The starting design is an antibody Fv set against a winged helix-turn-helix transcriptional regulator from Bacillota.

Target sequence: MYDFYSIIAYATRMVQIGKICVNKGLKEIGLTSSESDVLMFLYANGDDIRQDHIAAGVEVSKAAISRTINSLERKGYIVREQRDEDRRAWYVRLSHKAWVHKEFIQKQYADLVEAACRGIDEHKVGEIVDIFKTVVDNMEEYRVAQGT

Starting design: VH: DVQLQESGPSLVKPSQTLSLTCSVTGDSFRGEAWSWIRKFPGNRLEYMGFVLSKEFTYYNPSLKSRISITRDTSKNQYYLDLNSVTTEDTATYYCANHDLEYWGQGTLVTVSA VL: DIVLTQSPATLSVTPGNSVSLSCRASQSVRNDLHWYQQKSHESPRLLIKYASQLMSGIPSRFSGSGSGTDFTLSINSVETEDFGMYFCQQDYKIRVTFGGGTKLEIK

Folding the sequences together gives this model.
Amino acid sequence: MYDFYSIIAYATRMVQIGKICVNKGLKEIGLTSSESDVLMFLYANGDDIRQDHIAAGVEVSKAAISRTINSLERKGYIVREQRDEDRRAWYVRLSHKAWVHKEFIQKQYADLVEAACRGIDEHKVGEIVDIFKTVVDNMEEYRVAQGT
Amino acid sequence: DVQLQESGPSLVKPSQTLSLTCSVTGDSFRGEAWSWIRKFPGNRLEYMGFVLSKEFTYYNPSLKSRISITRDTSKNQYYLDLNSVTTEDTATYYCANHDLEYWGQGTLVTVSA
Amino acid sequence: DIVLTQSPATLSVTPGNSVSLSCRASQSVRNDLHWYQQKSHESPRLLIKYASQLMSGIPSRFSGSGSGTDFTLSINSVETEDFGMYFCQQDYKIRVTFGGGTKLEIK
């Protein structure tokens, strides 16, 4: 029997604590966690991609991503363009400022992960990641079958 | 809205350390990376590096272990140290914000015996 | 490093005429190419950002064009205050480099 309340409670708490910790570090350079999540997605997956692809990748609405991308552009972290072959889509790439701040931003997440995993064997951490990937895949399949 | 001003010696002997201070006034010192640039005789510009924080600096590879850029947020100042200078380091030194939009007035440093 | 080659090295012009200054990059910098003016005894002044974005307070006679490796700064009807050095600068990704400059002087 699955302890579903514990699964949801700990997942929710981990996200909440993570945002608090990362926001504290990012305050030094005036970024929000929503903004840095977008940058971290681009660092990990490559830039020069469609804005709606970023929205899907960070699992936020089109309205939320538009506001965050506008803020990042205003702060000088991204460069945005439309292309002739796809005039309804915006393409986003990292600016020089984003590349320069990359290591600082990544360190905020890396330090949190290192602290969170203290005392846990690296192999077990790898197993946890695989388990979460399987859980997310199963939940996504369930969502699609519901028609949502 | 940001003002920068370089200060330090105008003459340095070969093999010594060139040390400069940039004083920043205006808004946002804390959230910005701060740069040093130099202009050689003959109008060649060279980007030297930046400091964001104690742990996060960038240095032009041509300057490698000779350069150190540090900051003191409590004084709204950041610093350039260039070790083991030669006459080839004679240049006008500029401080600037990261985007190179706001520049100091520049200070000429001559390296001469 | 990305090398920026500016040409011509010196450009002599009579006030009222128009000029174009060239900057060529050794590899693509997308549109991360910026133009500066530096007059004698002054600090560099940012004119154009991202190849073509005119900075606030810069006269509309200045314009920029190009992308990738070939960039142009144009000055329509040069005025006496425009004489001085012009530099291109790229910051594609992390590395920052400057061109060798073009001296704009009175003919």
């Amino acid at each position: 029997m699955y302890d579903f309340y514990s699964i949801i409670a700990y997942a929710t708490r981990m996200v909440q604590i993570g945002k608090i910790c990362v926001n504290k570090g990012l305050k030094e350079i005036g970024l929000t966690s929503s903004e840095s999540d977008v940058l971290m997605f681009l660092y990990a997956n490559g830039d020069d991609i469609r804005q709606d692809h970023i929205a899907a990748g960070v699992e936020v609405s089109k309205a939320a991503i538009s506001r965050t991308i506008n803020s990042l552009e205003r702060k000088g972290y991204i460069v945005r363009e439309q292309r002739d072959e796809d005039r309804r889509a915006w393409y986003v790439r990292l600016s020089h400022k984003a590349w320069v701040h990359k290591e600082f931003i990544q360190k905020q997440y890396a330090d949190l992960v290192e602290a969170a995993c203290r005392g846990i064997d690296e192999h077990k951490v790898g197993e946890i990641v695989d388990i979460f990937k399987t859980v997310v895949d199963n939940m996504e399949e369930y969502r699609v079958a519901q028609g949502t | 809205d940001v003002q920068l001003q370089e200060s330090g010696p105008s003459l340095v002997k070969p093999s010594q350390t060139l040390s400069l201070t940039c004083s920043v006034t205006g808004d946002s010192f804390r959230g910005e990376a701060w740069s040093w640039i130099r202009k050689f005789p003959g109008n060649r510009l060279e980007y030297m590096g930046f400091v964001l924080s104690k742990e996060f600096t960038y240095y032009n590879p041509s300057l490698k272990s000779r350069i150190s850029i540090t900051r003191d947020t409590s004084k709204n100042q950041y610093y350039l140290d260039l070790n083991s200078v030669t006459t080839e380091d004679t240049a006008t030194y500029y401080c600037a914000n990261h985007d190179l939009e706001y520049w100091g007035q520049g200070t000429l440093v001559t390296v001469s015996a | 490093d990305i090398v920026l080659t500016q040409s011509p090295a010196t450009l002599s012009v009579t006030p009222g005429n128009s000029v174009s200054l060239s900057c060529r990059a050794s590899q693509s910098v997308r549109n991360d190419l910026h133009w500066y003016q530096q007059k004698s005894h002054e600090s560099p002044r940012l004119l154009i950002k991202y190849a073509s974005q005119l900075m606030s307070g810069i006269p509309s006679r200045f314009s920029g064009s190009g992308s990738g490796t070939d960039f142009t700064l144009s000055i329509n009807s040069v005025e006496t205050e425009d004489f001085g050095m012009y530099f291109c600068q790229q910051d594609y990704k992390i590395r920052v480099t400057f061109g060798g400059g073009t001296k704009l002087e009175i003919k």

Heavy and light chain residues carry the prefixes H: and L:, and target residues have none. Numbering is sequential along each chain and follows no antibody scheme. All structures and outcomes here are a model's predictions, not laboratory measurements.

The heavy chain covers a helical surface, with H:F50, H:L52, H:F56 and H:H98 touching a patch that includes I29, H96, V100, H101 and F104. CDR-L3 lies against H96 and W99. CDR-L1 faces the charged strand residues D48, E81 and R93, with L:Y50 resting on nearby V79.

## Trial 1: L:R30I

The first change is R to I at position L:30 in CDR-L1. The arginine forms salt bridges with D48 and E81 and leans on R93, but its charge also sits near the like charges of R83 and R93.

The change is predicted to be neutral and is not kept. Isoleucine retains only the contact with R93. Relief from repulsion may offset the lost salt bridges.

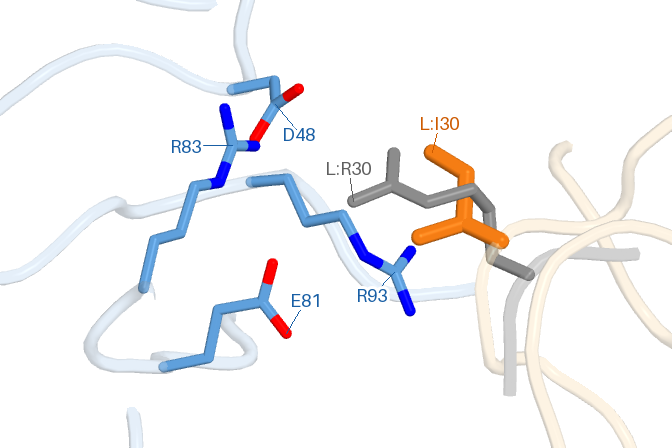
L:R30I near D48, E81, R83 and R93, with the old side chain gray, the new one orange and target residues blue. The close-ups each come from a single predicted structure, whose polar contacts are dashed; some don't hold up in repeat predictions, and the text doesn't count them.

## Trial 2: H:H98F

In CDR-H3, H to F at position H:98 replaces a histidine that hydrogen bonds to H96 and lies against H96, K97 and V100.

This variant is superior by the score and becomes the best design so far. Phenylalanine touches the same residues without the hydrogen bond, while H:F56 loses contact with K107. A larger, nonpolar ring probably suits the surface around V100 well enough to outweigh those losses.

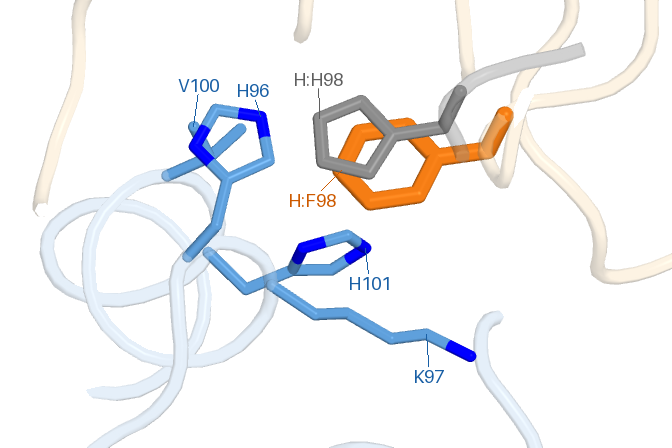
H:H98F with target residues H96, K97, V100 and H101.

## Trial 3: L:N31P

N to P at position L:31 removes a CDR-L1 asparagine that hydrogen bonds to R93.

The design ranks about the same, so asparagine stays. Proline rests against E81, and L:D91 loses its backbone hydrogen bond to H96. The loop seems to tolerate proline's rigidity, and the new contact may make up for the missing bonds.

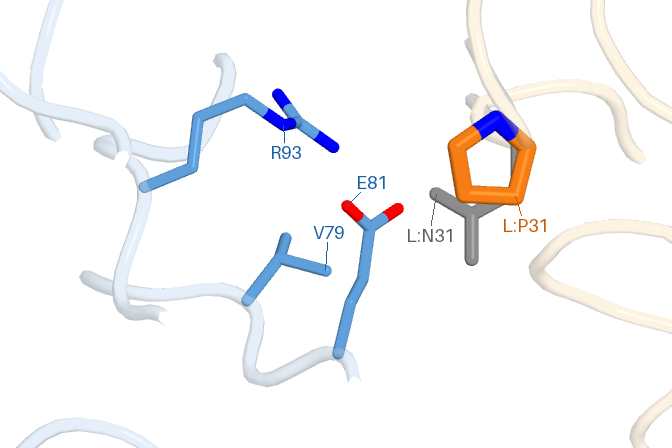
L:N31P beside V79, E81 and R93.

## Trial 4: L:R30K

R to K at position L:30 puts another positive side chain in place of the arginine that pairs with D48 and E81 and touches R93.

The swap is predicted to be harmless, but brings no gain and is not adopted. Lysine keeps the D48 salt bridge and the R93 contact. The E81 pairing goes, as does a contact between L:I94 and V100. As with isoleucine, reduced crowding of positive charges may compensate.

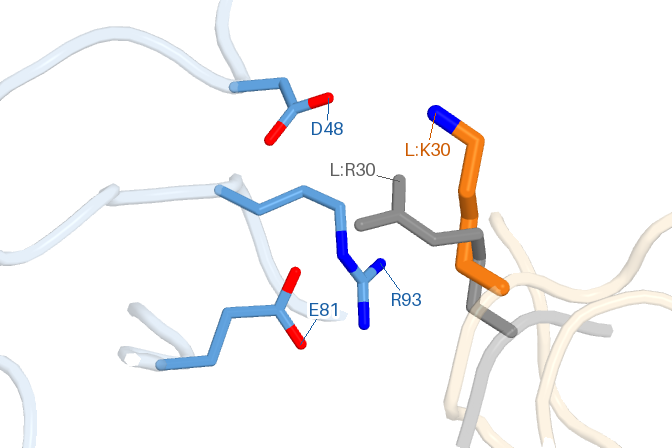
L:R30K among D48, E81 and R93.

## Trial 5: L:R30S

R to S at position L:30 substitutes a small polar residue for the arginine that reaches D48, E81 and R93.

It underperforms in silico and is dropped. Serine only grazes R93, and L:I94 loses V100, although H:S53 gains a hydrogen bond to E28. Isoleucine and lysine both stay against R93, so serine may simply cover too little surface.

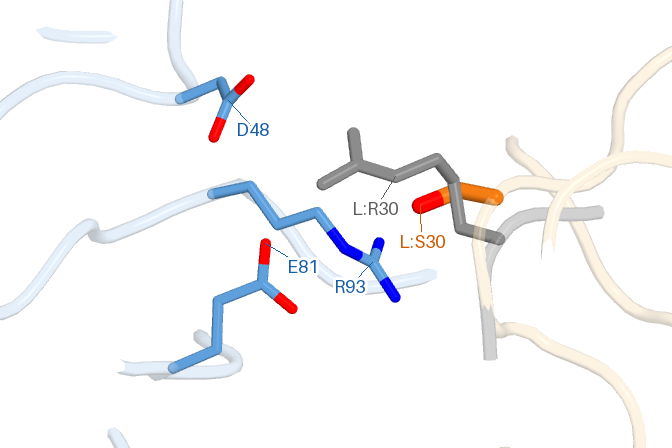
L:R30S with D48, E81 and R93.

## Trial 6: L:D91Y

The change is Y for a CDR-L3 aspartate: D to Y at position L:91. The aspartate sits against H96, with a backbone hydrogen bond between the residues.

The result ranks far worse and is discarded. The model cannot place this variant on the target with confidence, leaving no contacts to interpret. One possibility is that tyrosine is too bulky for the space beside H96.

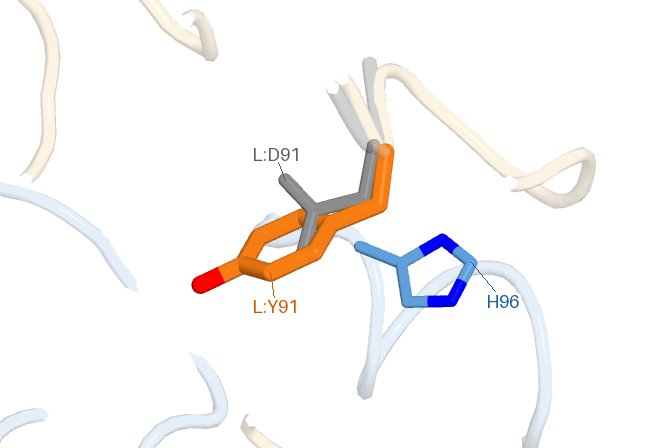
L:D91Y next to H96.

## Trial 7: H:S53I

S to I at position H:53 alters a CDR-H2 serine that only brushes E28.

The change is predicted to be beneficial and joins H:F98 in the best design so far. Isoleucine settles against E28 and F104, and neighboring H:K54 gains a salt bridge with E28. The branched hydrocarbon likely extends the nonpolar interface over surface that serine leaves uncovered.

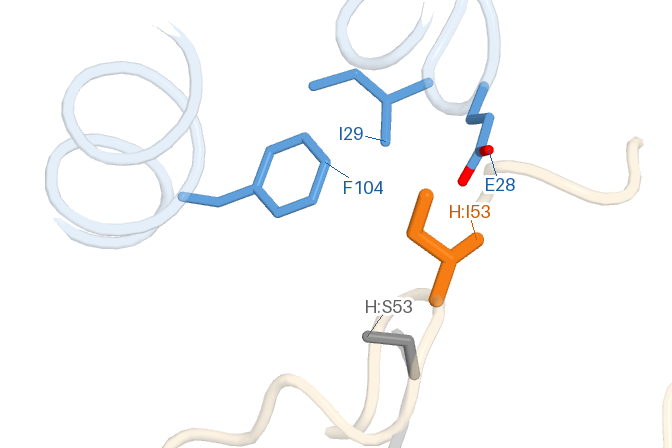
H:S53I with E28, I29 and F104.

## Trial 8: L:N31S

N to S at position L:31 shortens the side chain that hydrogen bonds to R93.

This outperforms the best design so far in silico and is carried forward. Serine hydrogen bonds to E81 as well as R93. Its hydroxyl can both donate and accept, and the shorter reach apparently fits between these opposite charges better than asparagine's amide.

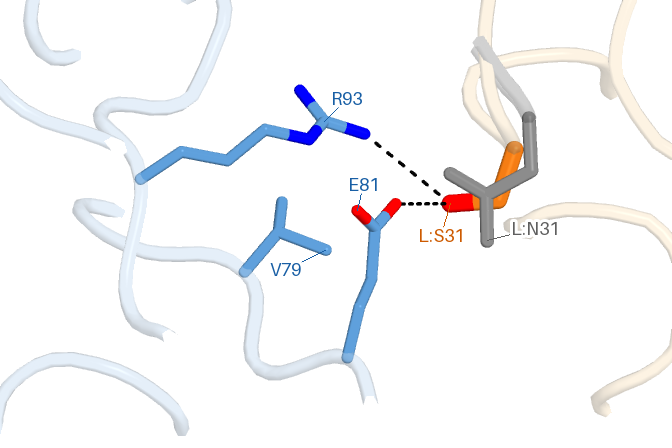
L:N31S near V79, E81 and R93.

## Trial 9: L:I94L

In CDR-L3, I to L at position L:94 moves the branch point of a side chain lying against W99 and V100.

Leucine is inferior by the score, so isoleucine remains. It touches the same residues, and the contacts do not explain the difference. Isoleucine's shape may fit the surface or support the loop better.

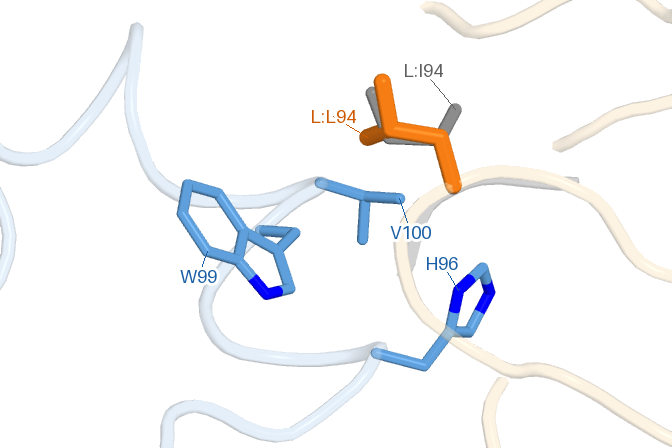
L:I94L with H96, W99 and V100.

## Trial 10: H:L52P

L to P at position H:52 replaces a CDR-H2 leucine nestled among I29, H101 and F104.

The change is predicted to be harmful and is not kept. Proline makes only a glancing contact with H101, and H:F29 in CDR-H1 loses its contacts with I29 and G30. Proline probably cannot fill leucine's space, and its constrained backbone may also shift the neighboring loop.

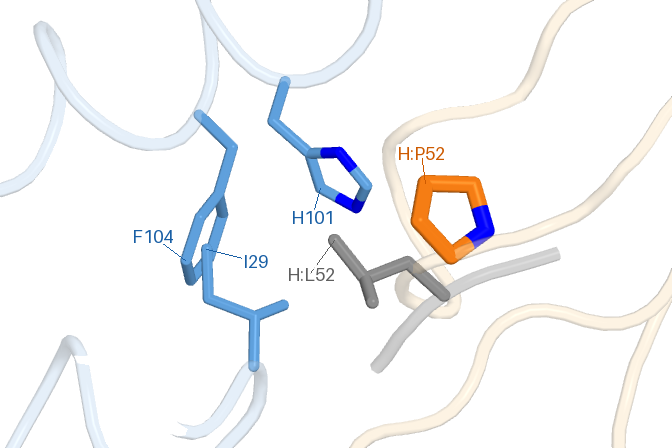
H:L52P facing I29, H101 and F104.

## Trial 11: L:D32S

D to S at position L:32 takes the charge from a CDR-L1 residue that forms a salt bridge with R93.

The variant ranks worse, and aspartate stays. Serine hydrogen bonds to R93, and L:Y92 now touches that arginine too. These neutral contacts seem a poor substitute for a well-placed opposite charge.

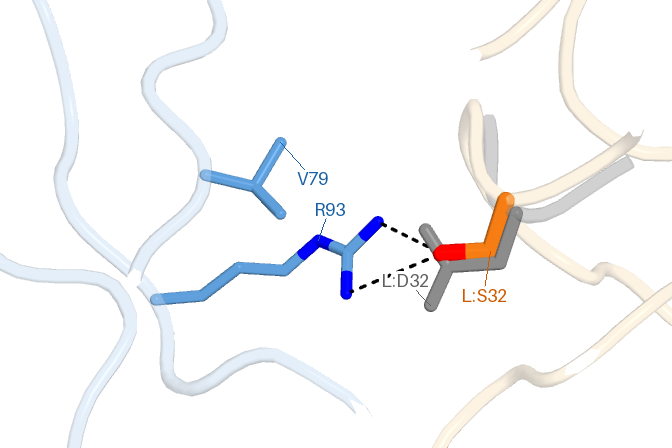
L:D32S near V79 and R93.

## Trial 12: L:R30E

R to E at position L:30 reverses the charge of the residue that pairs with D48 and E81 while lying against the like-charged R93.

This is predicted to be strongly deleterious and is rejected. Glutamate touches R93 without forming a salt bridge. Elsewhere, H:F29 loses I29 and G30, and L:V96 loses H96. Repulsion from D48 and E81 is a plausible cause, and the distant losses suggest that the whole Fv shifts.

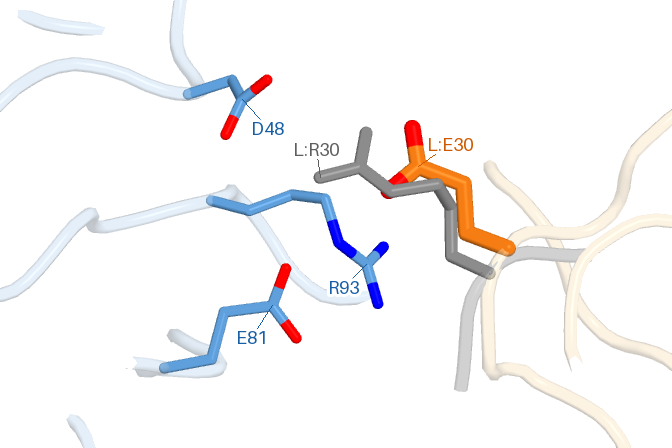
L:R30E among D48, E81 and R93.

## Trial 13: L:R30Y

R to Y at position L:30 sets an aromatic ring where arginine meets D48, E81 and R93.

The design is far inferior by the score and is set aside. Tyrosine lies against R93, but the salt bridges go, along with the contacts of H:F29 to I29 and G30. Isoleucine gives up those salt bridges at no apparent cost in trial 1, so either the ring fits poorly or the design now depends more on arginine.

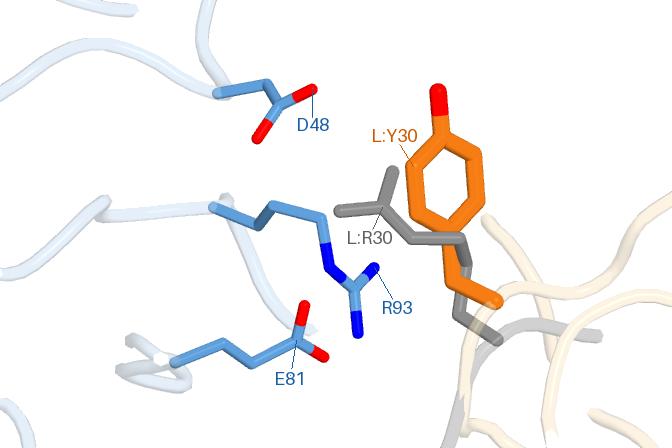
L:R30Y beside D48, E81 and R93.

## Trial 14: L:R30G

R to G at position L:30 removes the side chain that spans D48, E81 and R93.

It underperforms by a wide margin in silico, and arginine is retained. Glycine makes no consistent contact with the target. L:D91 regains its backbone hydrogen bond to H96, while L:V96 loses touch with that histidine. As with serine, lost surface is a likely cause, and glycine may also loosen the loop.

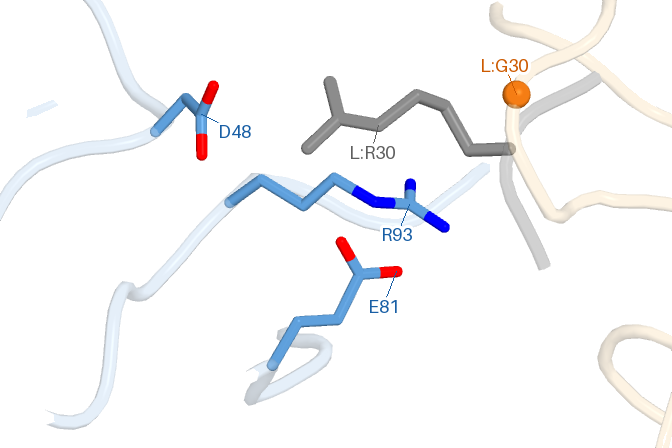
L:R30G with D48, E81 and R93.

## Trial 15: L:D32L

D to L at position L:32 exchanges the salt bridge partner of R93 for a nonpolar residue of similar shape.

The change is predicted to be very harmful and is discarded. No reliable placement of the Fv emerges, so any explanation is tentative. Leucine cannot offer even serine's hydrogen bond, and may leave the charge of R93 covered but unpaired.

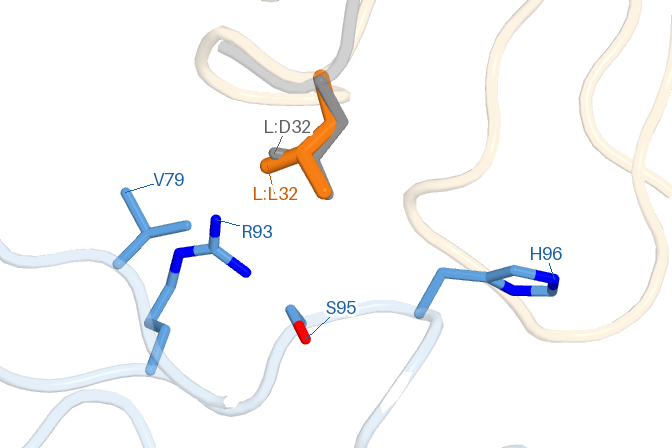
L:D32L with V79, R93, S95 and H96.

## Trial 16: L:D32E

D to E at position L:32 lengthens the acid paired with R93 by one methylene group.

It ranks worse and is not adopted. The salt bridge survives, so the contacts do not account for the drop. The longer, more flexible side chain may reach R93 with less favorable geometry.

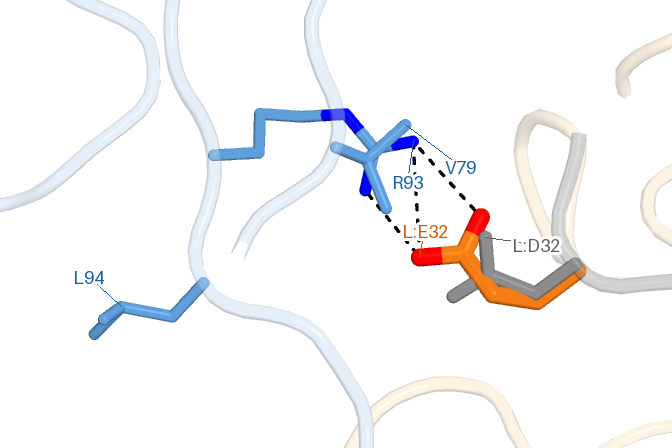
L:D32E near V79, R93 and L94 of the target.

## Trial 17: H:F98Y

F to Y at position H:98 adds a hydroxyl to the ring that now touches H96, K97, V100 and H101.

The change is predicted to be deleterious, so phenylalanine stays. Tyrosine keeps only K97. H:F29 loses I29 and G30, and H:L52 loses I29, though H:K54 picks up F104. The hydroxyl probably finds no room or partner, displacing the ring and nearby loops.

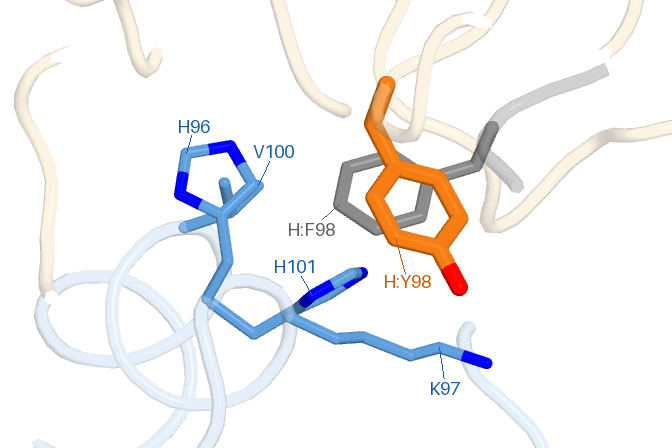
H:F98Y with H96, K97, V100 and H101.

## The overall best design

The best design comes from trial 8 and carries H to F at position H:98, S to I at position H:53 and N to S at position L:31. It ranks far better than the start, and its interface is predicted with confidence.

Final design: VH: DVQLQESGPSLVKPSQTLSLTCSVTGDSFRGEAWSWIRKFPGNRLEYMGFVLIKEFTYYNPSLKSRISITRDTSKNQYYLDLNSVTTEDTATYYCANFDLEYWGQGTLVTVSA VL: DIVLTQSPATLSVTPGNSVSLSCRASQSVRSDLHWYQQKSHESPRLLIKYASQLMSGIPSRFSGSGSGTDFTLSINSVETEDFGMYFCQQDYKIRVTFGGGTKLEIK

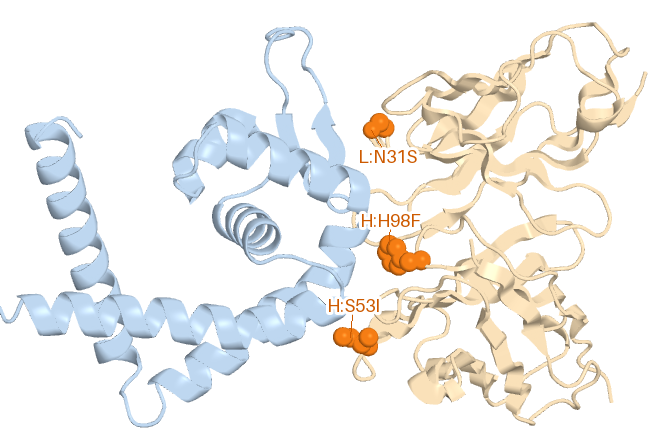
The final complex, with the target pale blue, the binder pale orange and side chains that differ from the start as orange spheres.

## What this target wants

On the helical surface, the predictions favor closely fitted nonpolar side chains: phenylalanine at H:98 against H96, K97, V100 and H101, leucine at H:52 and isoleucine at H:53 around I29 and F104, and isoleucine at L:94 against W99 and V100. H:F29, H:F50, H:F56, L:Y50, L:K93 and L:V96 also contribute contacts, though their preferences are untested.

On the charged strands, they favor precisely placed polar groups: aspartate at L:32 for R93, serine at L:31 between E81 and R93, and arginine at L:30 for D48 and E81. Lysine and isoleucine match that arginine in earlier backgrounds, but are untested in the final one.

The predictions argue against glycine, serine, glutamate or tyrosine at L:30, and against removing the charge or lengthening the side chain at L:32. They also disfavor tyrosine at L:91 or H:98, proline at H:52 and leucine at L:94. Even conservative swaps can rank worse here, so a side chain appears to need the right shape as well as the right chemistry.